Interviewer: The target is the HTH-type transcriptional repressor YtrA, from Actinomycetota.

Target sequence: MLFRVDPASPQPLGDQIAASVRRALAEGTVTPGERLPSARSLADSLGVNLHTVLRGYQRLREEGLIELRRGRGAVVVDDPGTRGRAALLLKVRELVERARELGLTEDEVVGLVREGLA

Starting minibinder: SEEEDDELLDAIFRIWFRERRRGRPEEARREVLELLAENPEIIREAIELFAVYRAMEGADEELEELLREAERRA

This is the structural model for those sequences.
């Protein structure tokens, strides 16, 4: 799996790391059940702080895309819906980023989503 | 702010591992406790990030106890 970060981007590096995993899952280049690189190894290879990778991985865990397994580290959730969930979450993150650029409030963003669901 | 939180979290993990690597575990403990006491809002996230670290890099019982102590003091 190929990770890329752009330090010049306004997006936090941890969020960029999480986005790389979501994208790889959505595209099928990472499969459910696959183990992600260790946080130390990834931090060294990208030239970022250890906590940055931990934050990205923690975000993925909160989203249900990875789980933490003793002795195996961070493993992609082995579930048929994981790829579709990763693709959906990637779009949600893009929406949130665009909404911030437009200066929308949280209530306005939730309102737009609610209207789309109607 | 997220940027301020990132800087605090970076300082905590950097001080902890650097000072211990230098043979200064009591200094690492004191400095990290002070940072957490001055910034209690980040304690929960530090605990969550440590849980990720532990799963990937192995247990660090001293850091875990330090984070629990900071949480108790907050």
């Amino acid at each position: 799996m190929l990770f890329r970060v752009d330090p010049a981007s306004p997006q936090p590096l941890g969020d960029q790391i999480a986005a790389s995993v979501r994208r790889a899952l959505a595209e099928g280049t990472v499969t459910p059940g696959e183990r992600l690189p260790s946080a130390r190894s990834l931090a060294d290879s990208l030239g970022v702080n250890l906590h940055t990778v931990l934050r990205g991985y923690q975000r993925l865990r909160e989203e249900g895309l990875i789980e933490l397994r003793r002795g195996r580290g961070a493993v992609v959730v082995d579930d048929p819906g994981t790829r579709g969930r990763a693709a959906l979450l990637l779009k949600v993150r893009e929406l949130v980023e665009r909404a911030r650029e437009l200066g929308l409030t949280e209530d306005e963003v939730v309102g737009l989503v609610r209207e789309g669901l109607a | 702010s997220e940027e301020e939180d990132d800087e605090l979290l970076d300082a905590i993990f950097r001080i902890w591992f650097r000072e211990r690597r230098r043979g200064r575990p009591e200094e690492a403990r004191r400095e990290v406790l002070e940072l957490l006491a001055e910034n209690p809002e980040i304690i929960r996230e530090a605990i969550e990030l440590f849980a990720v670290y532990r799963a990937m890099e192995g247990a660090d019982e001293e850091l875990e106890e330090l984070l629990r102590e900071a949480e108790r003091r907050a």

Designer: All structures and binding outcomes here are model predictions, so experiments might show something different.

Interviewer: Binder L49, in helix 3, rests against target L54, R55 and Q58. Can the L49Y variant out-bind the starting design?

Designer: No, it is predicted to fall short. No reliable binding pose emerges, perhaps because tyrosine's ring is too bulky to fit against that target helix.

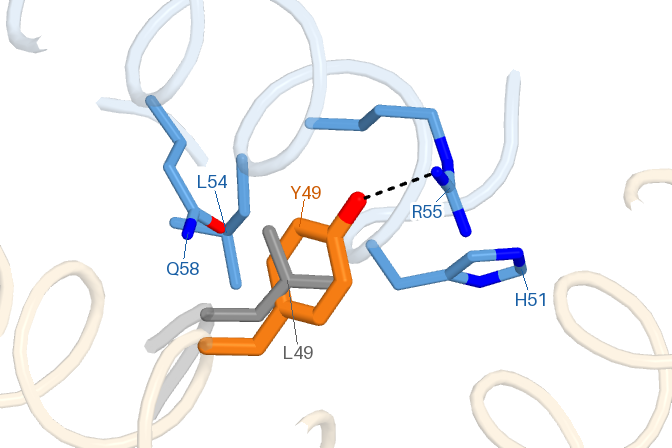
L49Y, with the old side chain gray, the new one orange, and target H51, L54, R55 and Q58 blue. The close-ups each come from a single predicted structure, whose polar contacts are dashed; the text goes by what most predictions agree on, which may be fewer bonds.

Interviewer: Binder N39 sits in a loop, with no stable target contact. Does N39H reduce affinity?

Designer: No, predicted affinity stays about as it is. Histidine finds no partner either, which may explain the indifference. The start remains the incumbent, the best design so far.

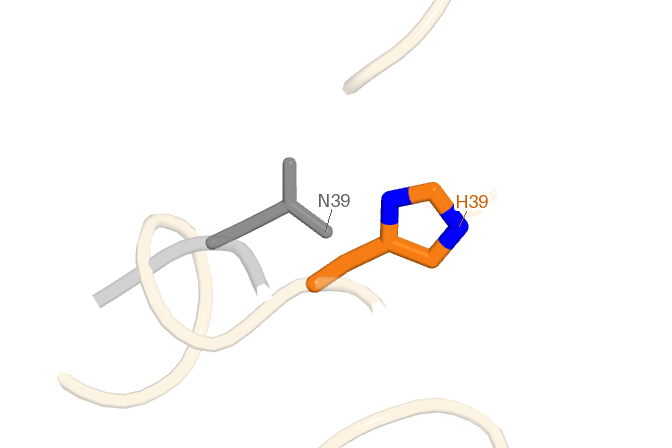
N39H, with no target residue near enough to draw.

Interviewer: Binder E48 and Y53 hydrogen-bond to target Q58 and R40 respectively, and the tyrosine also touches target L50 and L54. Is E48M/L49Y/Y53N an upgrade or a downgrade?

Designer: A predicted downgrade, with no dependable pose. L49Y is already harmful alone, so this says little about the other two substitutions.

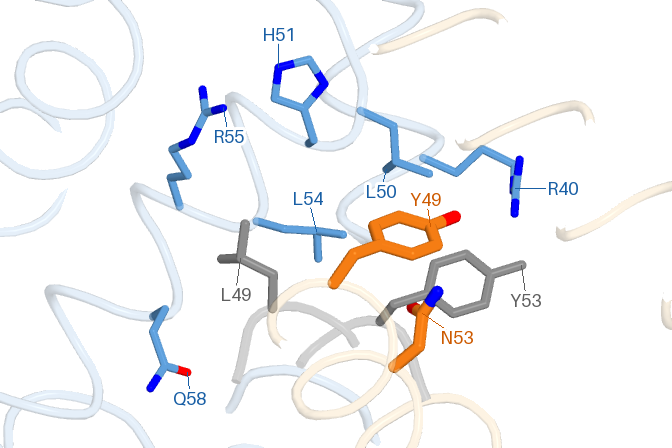
L49Y and Y53N beside target R40, L50, L54, R55 and Q58.

Interviewer: Y53D/A55W replaces that same tyrosine and the alanine lying against target L68. Does it improve affinity?

Designer: No, predicted affinity drops, and the binder's placement becomes uncertain. Aspartate may put a charge against the target's leucines, or tryptophan may crowd the alanine's space.

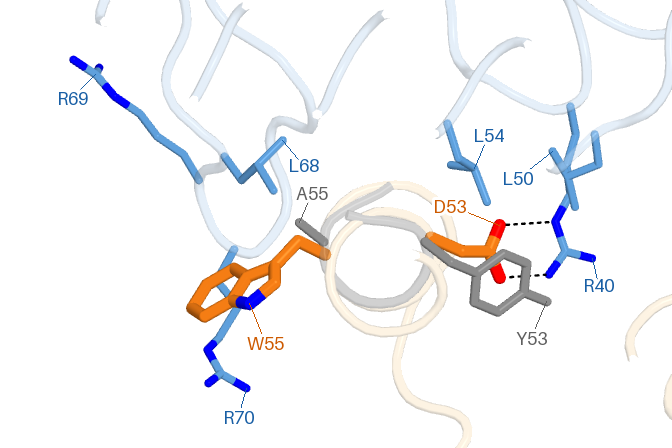
Y53D/A55W beside target R40, L50, L54 and L68.

Interviewer: Binder E57 forms a salt bridge with target R40 and hydrogen-bonds to the backbone of target A39 and R40. Does E57Q damage the interface?

Designer: No, binding likely holds in the model. Glutamine keeps no lasting contact, and binder Y53 loses its hydrogen bond too, suggesting that these polar links add little overall. The incumbent stays.

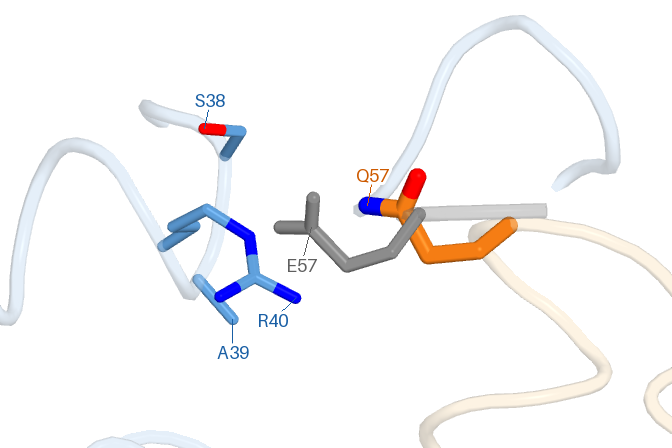
E57Q beside target S38, A39 and R40.

Interviewer: Binder Y53 therefore still meets target R40, L50 and L54, and binder A55 meets target L68. Does Y53L/A55D make a better or a worse binder?

Designer: A far better binder by prediction, and the new incumbent. Binder L53 keeps a hydrophobic contact with target L54. Binder D55 still touches target L68, adding a salt bridge to target R61 and a backbone hydrogen bond with target R70. Binder F17 and M56 also gain contacts with target R40 and L68, respectively. An acid plausibly suits this arginine-rich region, but neither substitution can take the credit alone.

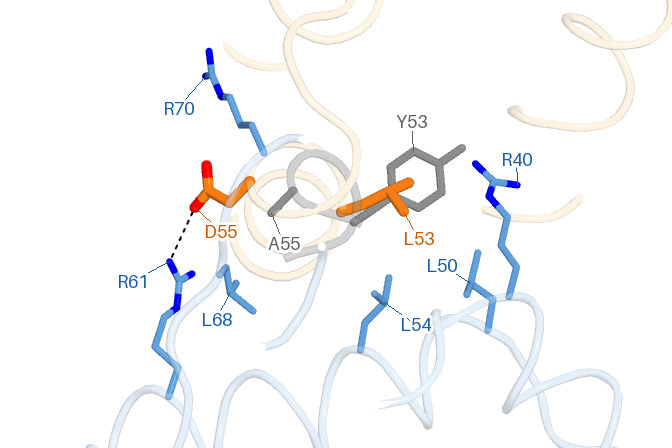
Y53L/A55D beside target R40, L54, R61, L68 and R70.

Interviewer: Binder F17, in helix 1, leans on target R40 and L50, and binder L49 on target L54 and R55. Can F17E/L49M out-bind the incumbent?

Designer: No, it falls far short in the prediction. The glutamate pairs with target R40, while the methionine keeps leucine's partners and adds target Q58. The salt bridge may be poor compensation for losing the ring's cover over target L50, though methionine could share the blame.

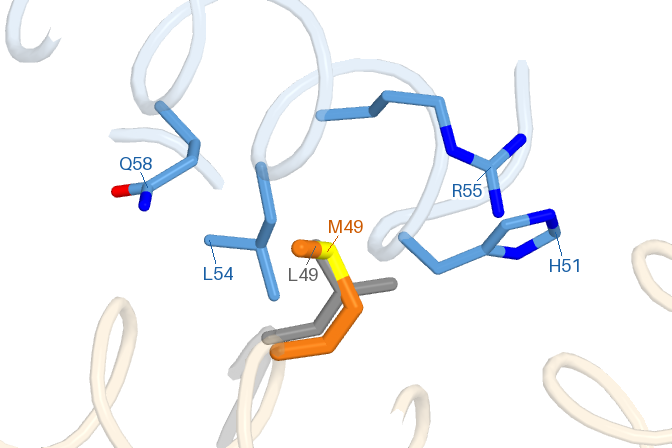
L49M beside target H51, L54, R55 and Q58.

Interviewer: Binder D10 touches target N49. Binder M56 nestles among target Y57, L68, G73 and A74, with a backbone hydrogen bond to target G71. Does changing both along with F17, as D10N/F17L/M56Q, reduce affinity?

Designer: Yes, it sharply reduces predicted affinity, leaving no trustworthy pose. Polar glutamine in methionine's largely nonpolar niche is one suspect among three.

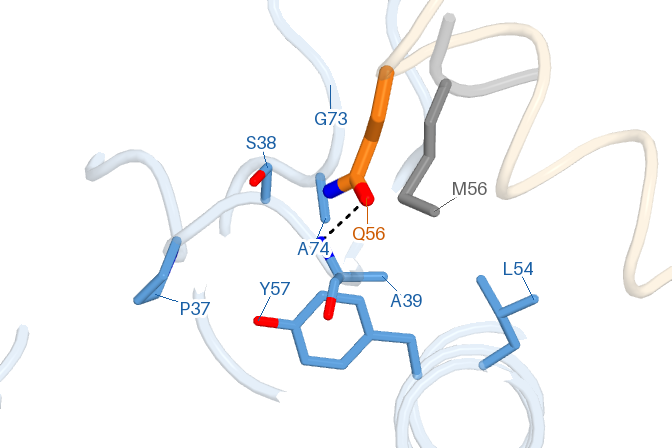
M56Q beside target A39, L54, Y57, G73 and A74.

Interviewer: F17Y/E57K/A59G alters the ring over target R40 and L50, the acid paired with that arginine, and a loop alanine grazing target R70. Upgrade or downgrade?

Designer: A large predicted downgrade, without a settled pose. Since neutral E57Q is tolerated earlier, repulsion between lysine and target R40 seems likelier than mere loss of the salt bridge. The other substitutions may also contribute.

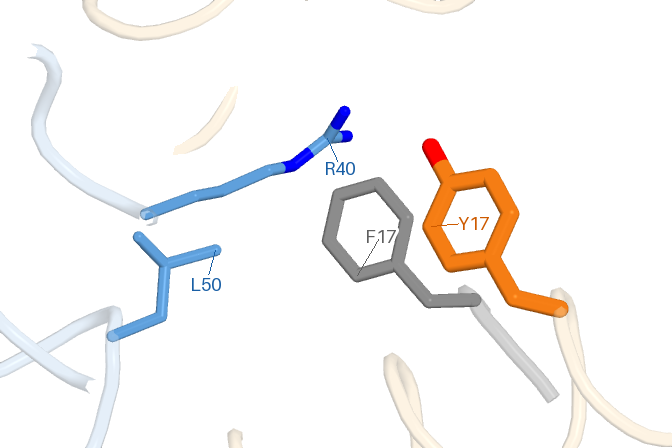
F17Y beside target R40 and L50.

Interviewer: Binder R54, in helix 3, lies near another positive charge, target R70. Does R54D improve affinity?

Designer: No, computed affinity drops steeply. Aspartate does form a salt bridge with target R70, while binder M56 loses touch with target A74. The contacts hardly explain so large a fall; aspartate's weak preference for helices might.

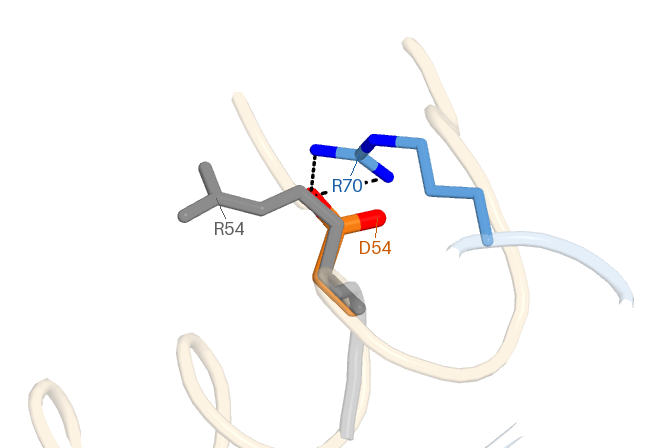
R54D beside target R70.

Interviewer: Back to binder M56, tucked against target Y57, L68, G73 and A74. Does M56V damage the interface?

Designer: Yes, modelled binding likely suffers badly, and no clear pose remains. Valine branches right beside the backbone, which may strain the helix or fit poorly where slender methionine slips in.

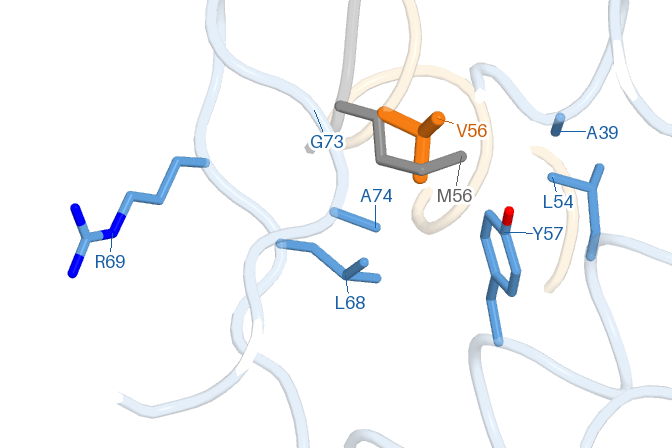
M56V beside target Y57, L68, G73 and A74.

Interviewer: Does M56Y, putting a ring in that same niche, make a better or a worse binder?

Designer: A far worse binder, the model says, again with no reliable placement. A broad, rigid ring probably cannot follow the target's surface as flexible methionine does.

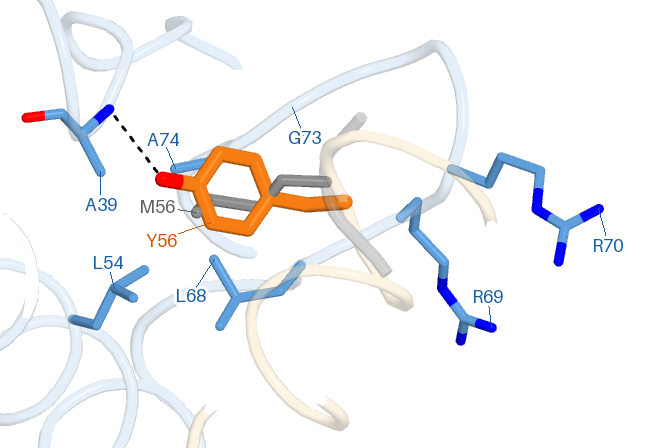
M56Y beside target A39, L68, G73 and A74.

Interviewer: Binder L9, in helix 1, contacts target H51. Can L9P out-bind the incumbent?

Designer: No, it is expected to fall far short. Proline still touches the histidine, but binder F17 loses target L50. Proline lacks the backbone hydrogen that helical bonding needs, so it may distort helix 1.

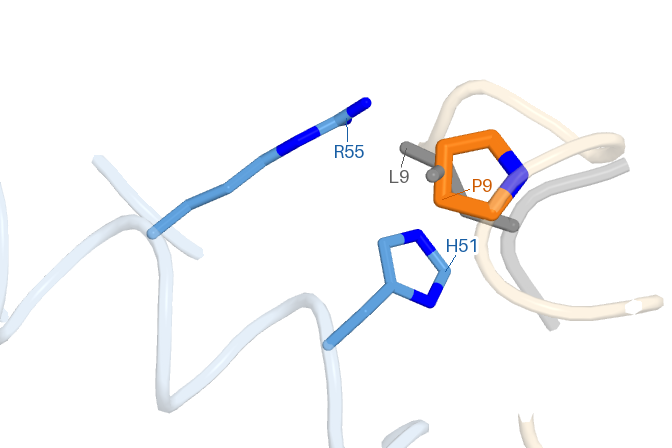
L9P beside target H51 and R55.

Interviewer: Binder E57 pairs with target R40, while binder E41 in helix 3 and A74 at the chain's end have no regular target partner. Does E41Q/E57D/A74L reduce affinity?

Designer: No, it raises predicted affinity, and this design becomes the incumbent. Binder D57 trades the salt bridge for a backbone hydrogen bond with target G71. New backbone bonds also join binder D55 to target R69 and binder M56 to target G73. The shorter acid may help helix 3 settle against the target's strands, although the other two substitutions, still without stable contacts, could act indirectly.

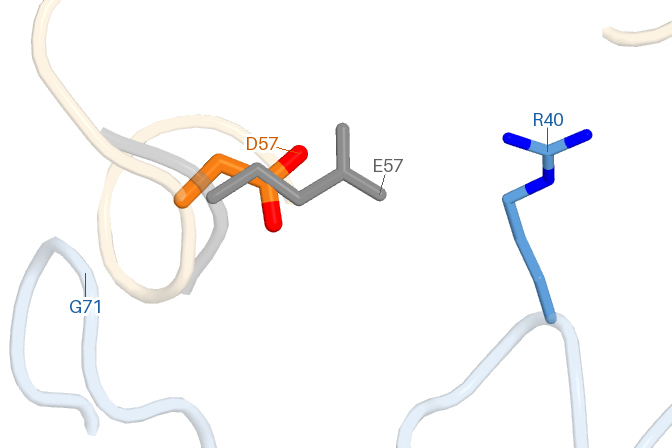
E57D beside target R40 and G71.

Interviewer: In helix 1, binder D6 makes a salt bridge with target R55, and binder F17 covers target R40 and L50. Is D6N/F17G an upgrade or a downgrade?

Designer: A downgrade in predicted binding. Asparagine keeps only a hydrogen bond to target R55, and glycine holds neither of the ring's contacts. The lost charge, the lost packing or a looser helix could each matter.

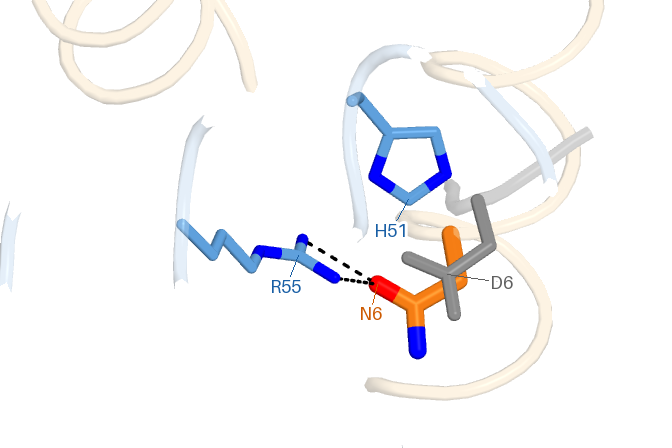
D6N beside target H51 and R55.

Interviewer: F17G/M56A removes that ring and trims the methionine lying against target Y57, L68, G73 and A74. Does affinity improve?

Designer: No, predicted affinity is roughly steady, so the incumbent stays. Glycine has no lasting contact, alanine only brushes the niche, and binder D55 loses its salt bridge and backbone bonds. New contacts may compensate: binder D10 with target N49 and H51, and binder L53 with target L50. Alanine may avoid the crowding suspected for valine and tyrosine, but the contacts don't fully explain this tie.

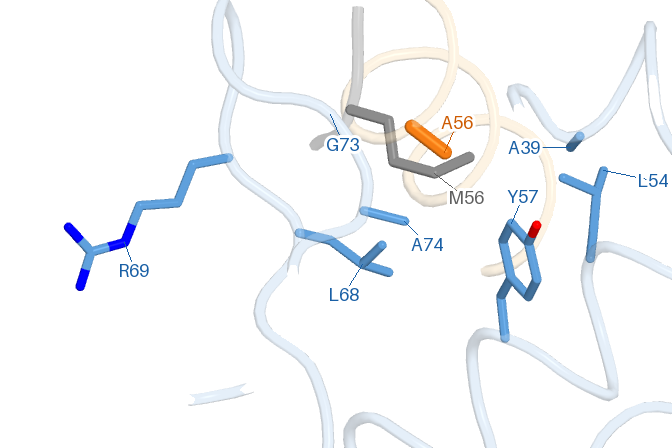
M56A beside target Y57, L68, G73 and A74.

Interviewer: Binder E64, in helix 4, pairs with target R70. Does F17E/E64L, which also replaces the ring on target R40 and L50, damage the interface?

Designer: Yes, binding likely suffers greatly in the model. Binder E17 bridges to target R40, but the leucine has no stable partner, and binder F13 loses target L54. Both designs containing F17E fare badly, hinting that charge is unwelcome there, though neither isolates it.

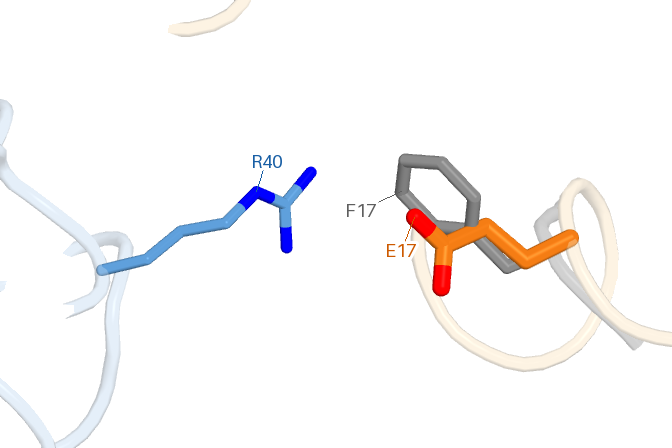
F17E beside target R40, with the old binder laid onto the new pose.

Interviewer: Binder D10, in helix 1, sits against target N49. Does D10A make a better or a worse binder?

Designer: A better binder in the prediction, and it becomes the incumbent. Alanine keeps that contact, while binder D57 loses its backbone bond to target G71, so the contacts don't account for the gain. Alanine may stabilize the helix and spare the cost of partly burying a charge.

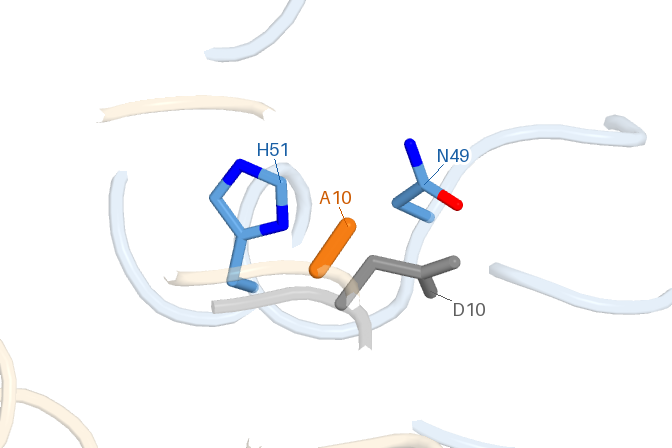
D10A beside target N49 and H51.

Interviewer: Binder E48 and F50, in helix 3, have no persistent target contacts in the incumbent. Can E48S/F50G out-bind it?

Designer: No, its predicted binding falls far short. Serine gains a hydrogen bond to target Q58, but binder D55 and M56 lose their backbone bonds to target R70, G71 and G73. Replacing phenylalanine with glycine may loosen the fold that positions them, although serine's part cannot be separated.

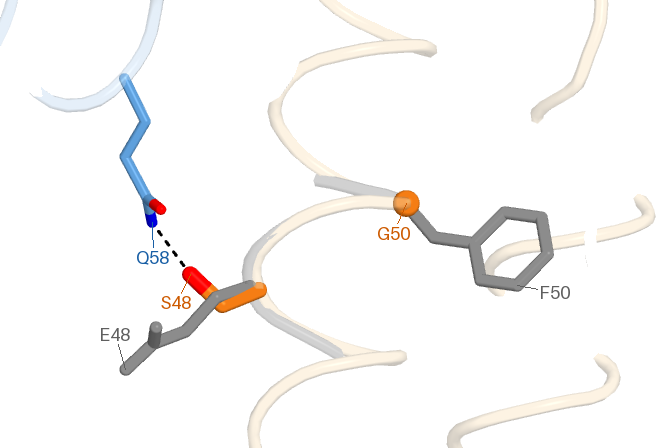
E48S/F50G beside target Q58.

Interviewer: Which design is best overall?

Designer: The one carrying D10A/E41Q/Y53L/A55D/E57D/A74L. It is predicted to bind far better than the start, with a confidently modelled interface.

Final sequence: SEEEDDELLAAIFRIWFRERRRGRPEEARREVLELLAENPQIIREAIELFAVLRDMDGADEELEELLREAERRL

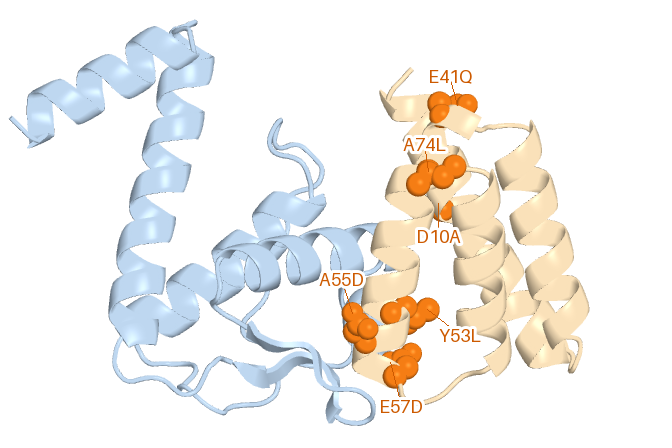
The final complex, with the target pale blue, the binder pale orange, and side chains that differ from the start as orange spheres.

Interviewer: What does this target want from a binder?

Designer: The predictions favor a hydrophobic face against the target helix bearing L50, H51 and L54, supplied by binder L9, F13, F17, L49 and V52. They prefer alanine to aspartate at binder position 10, next to target N49. Around that face, acids meet arginines: binder D6 and E45 pair with target R55, binder D55 with target R61, and, in the final design, binder D57 with target R40.

They also favor seating the end of helix 3 against the target's strands and turn from L68 to G73, with backbone hydrogen bonds. Binder L53 and D55 together bring the largest predicted gain. Flexible methionine suits binder position 56, where valine and tyrosine do badly and alanine ties in the company of F17G.

The predictions argue against tyrosine at binder position 49, proline at 9 and aspartate at 54, and, less certainly, against an acid at 17 or glycine at 50. A new salt bridge or hydrogen bond seems a poor trade when it comes at the expense of packing or a stable helix.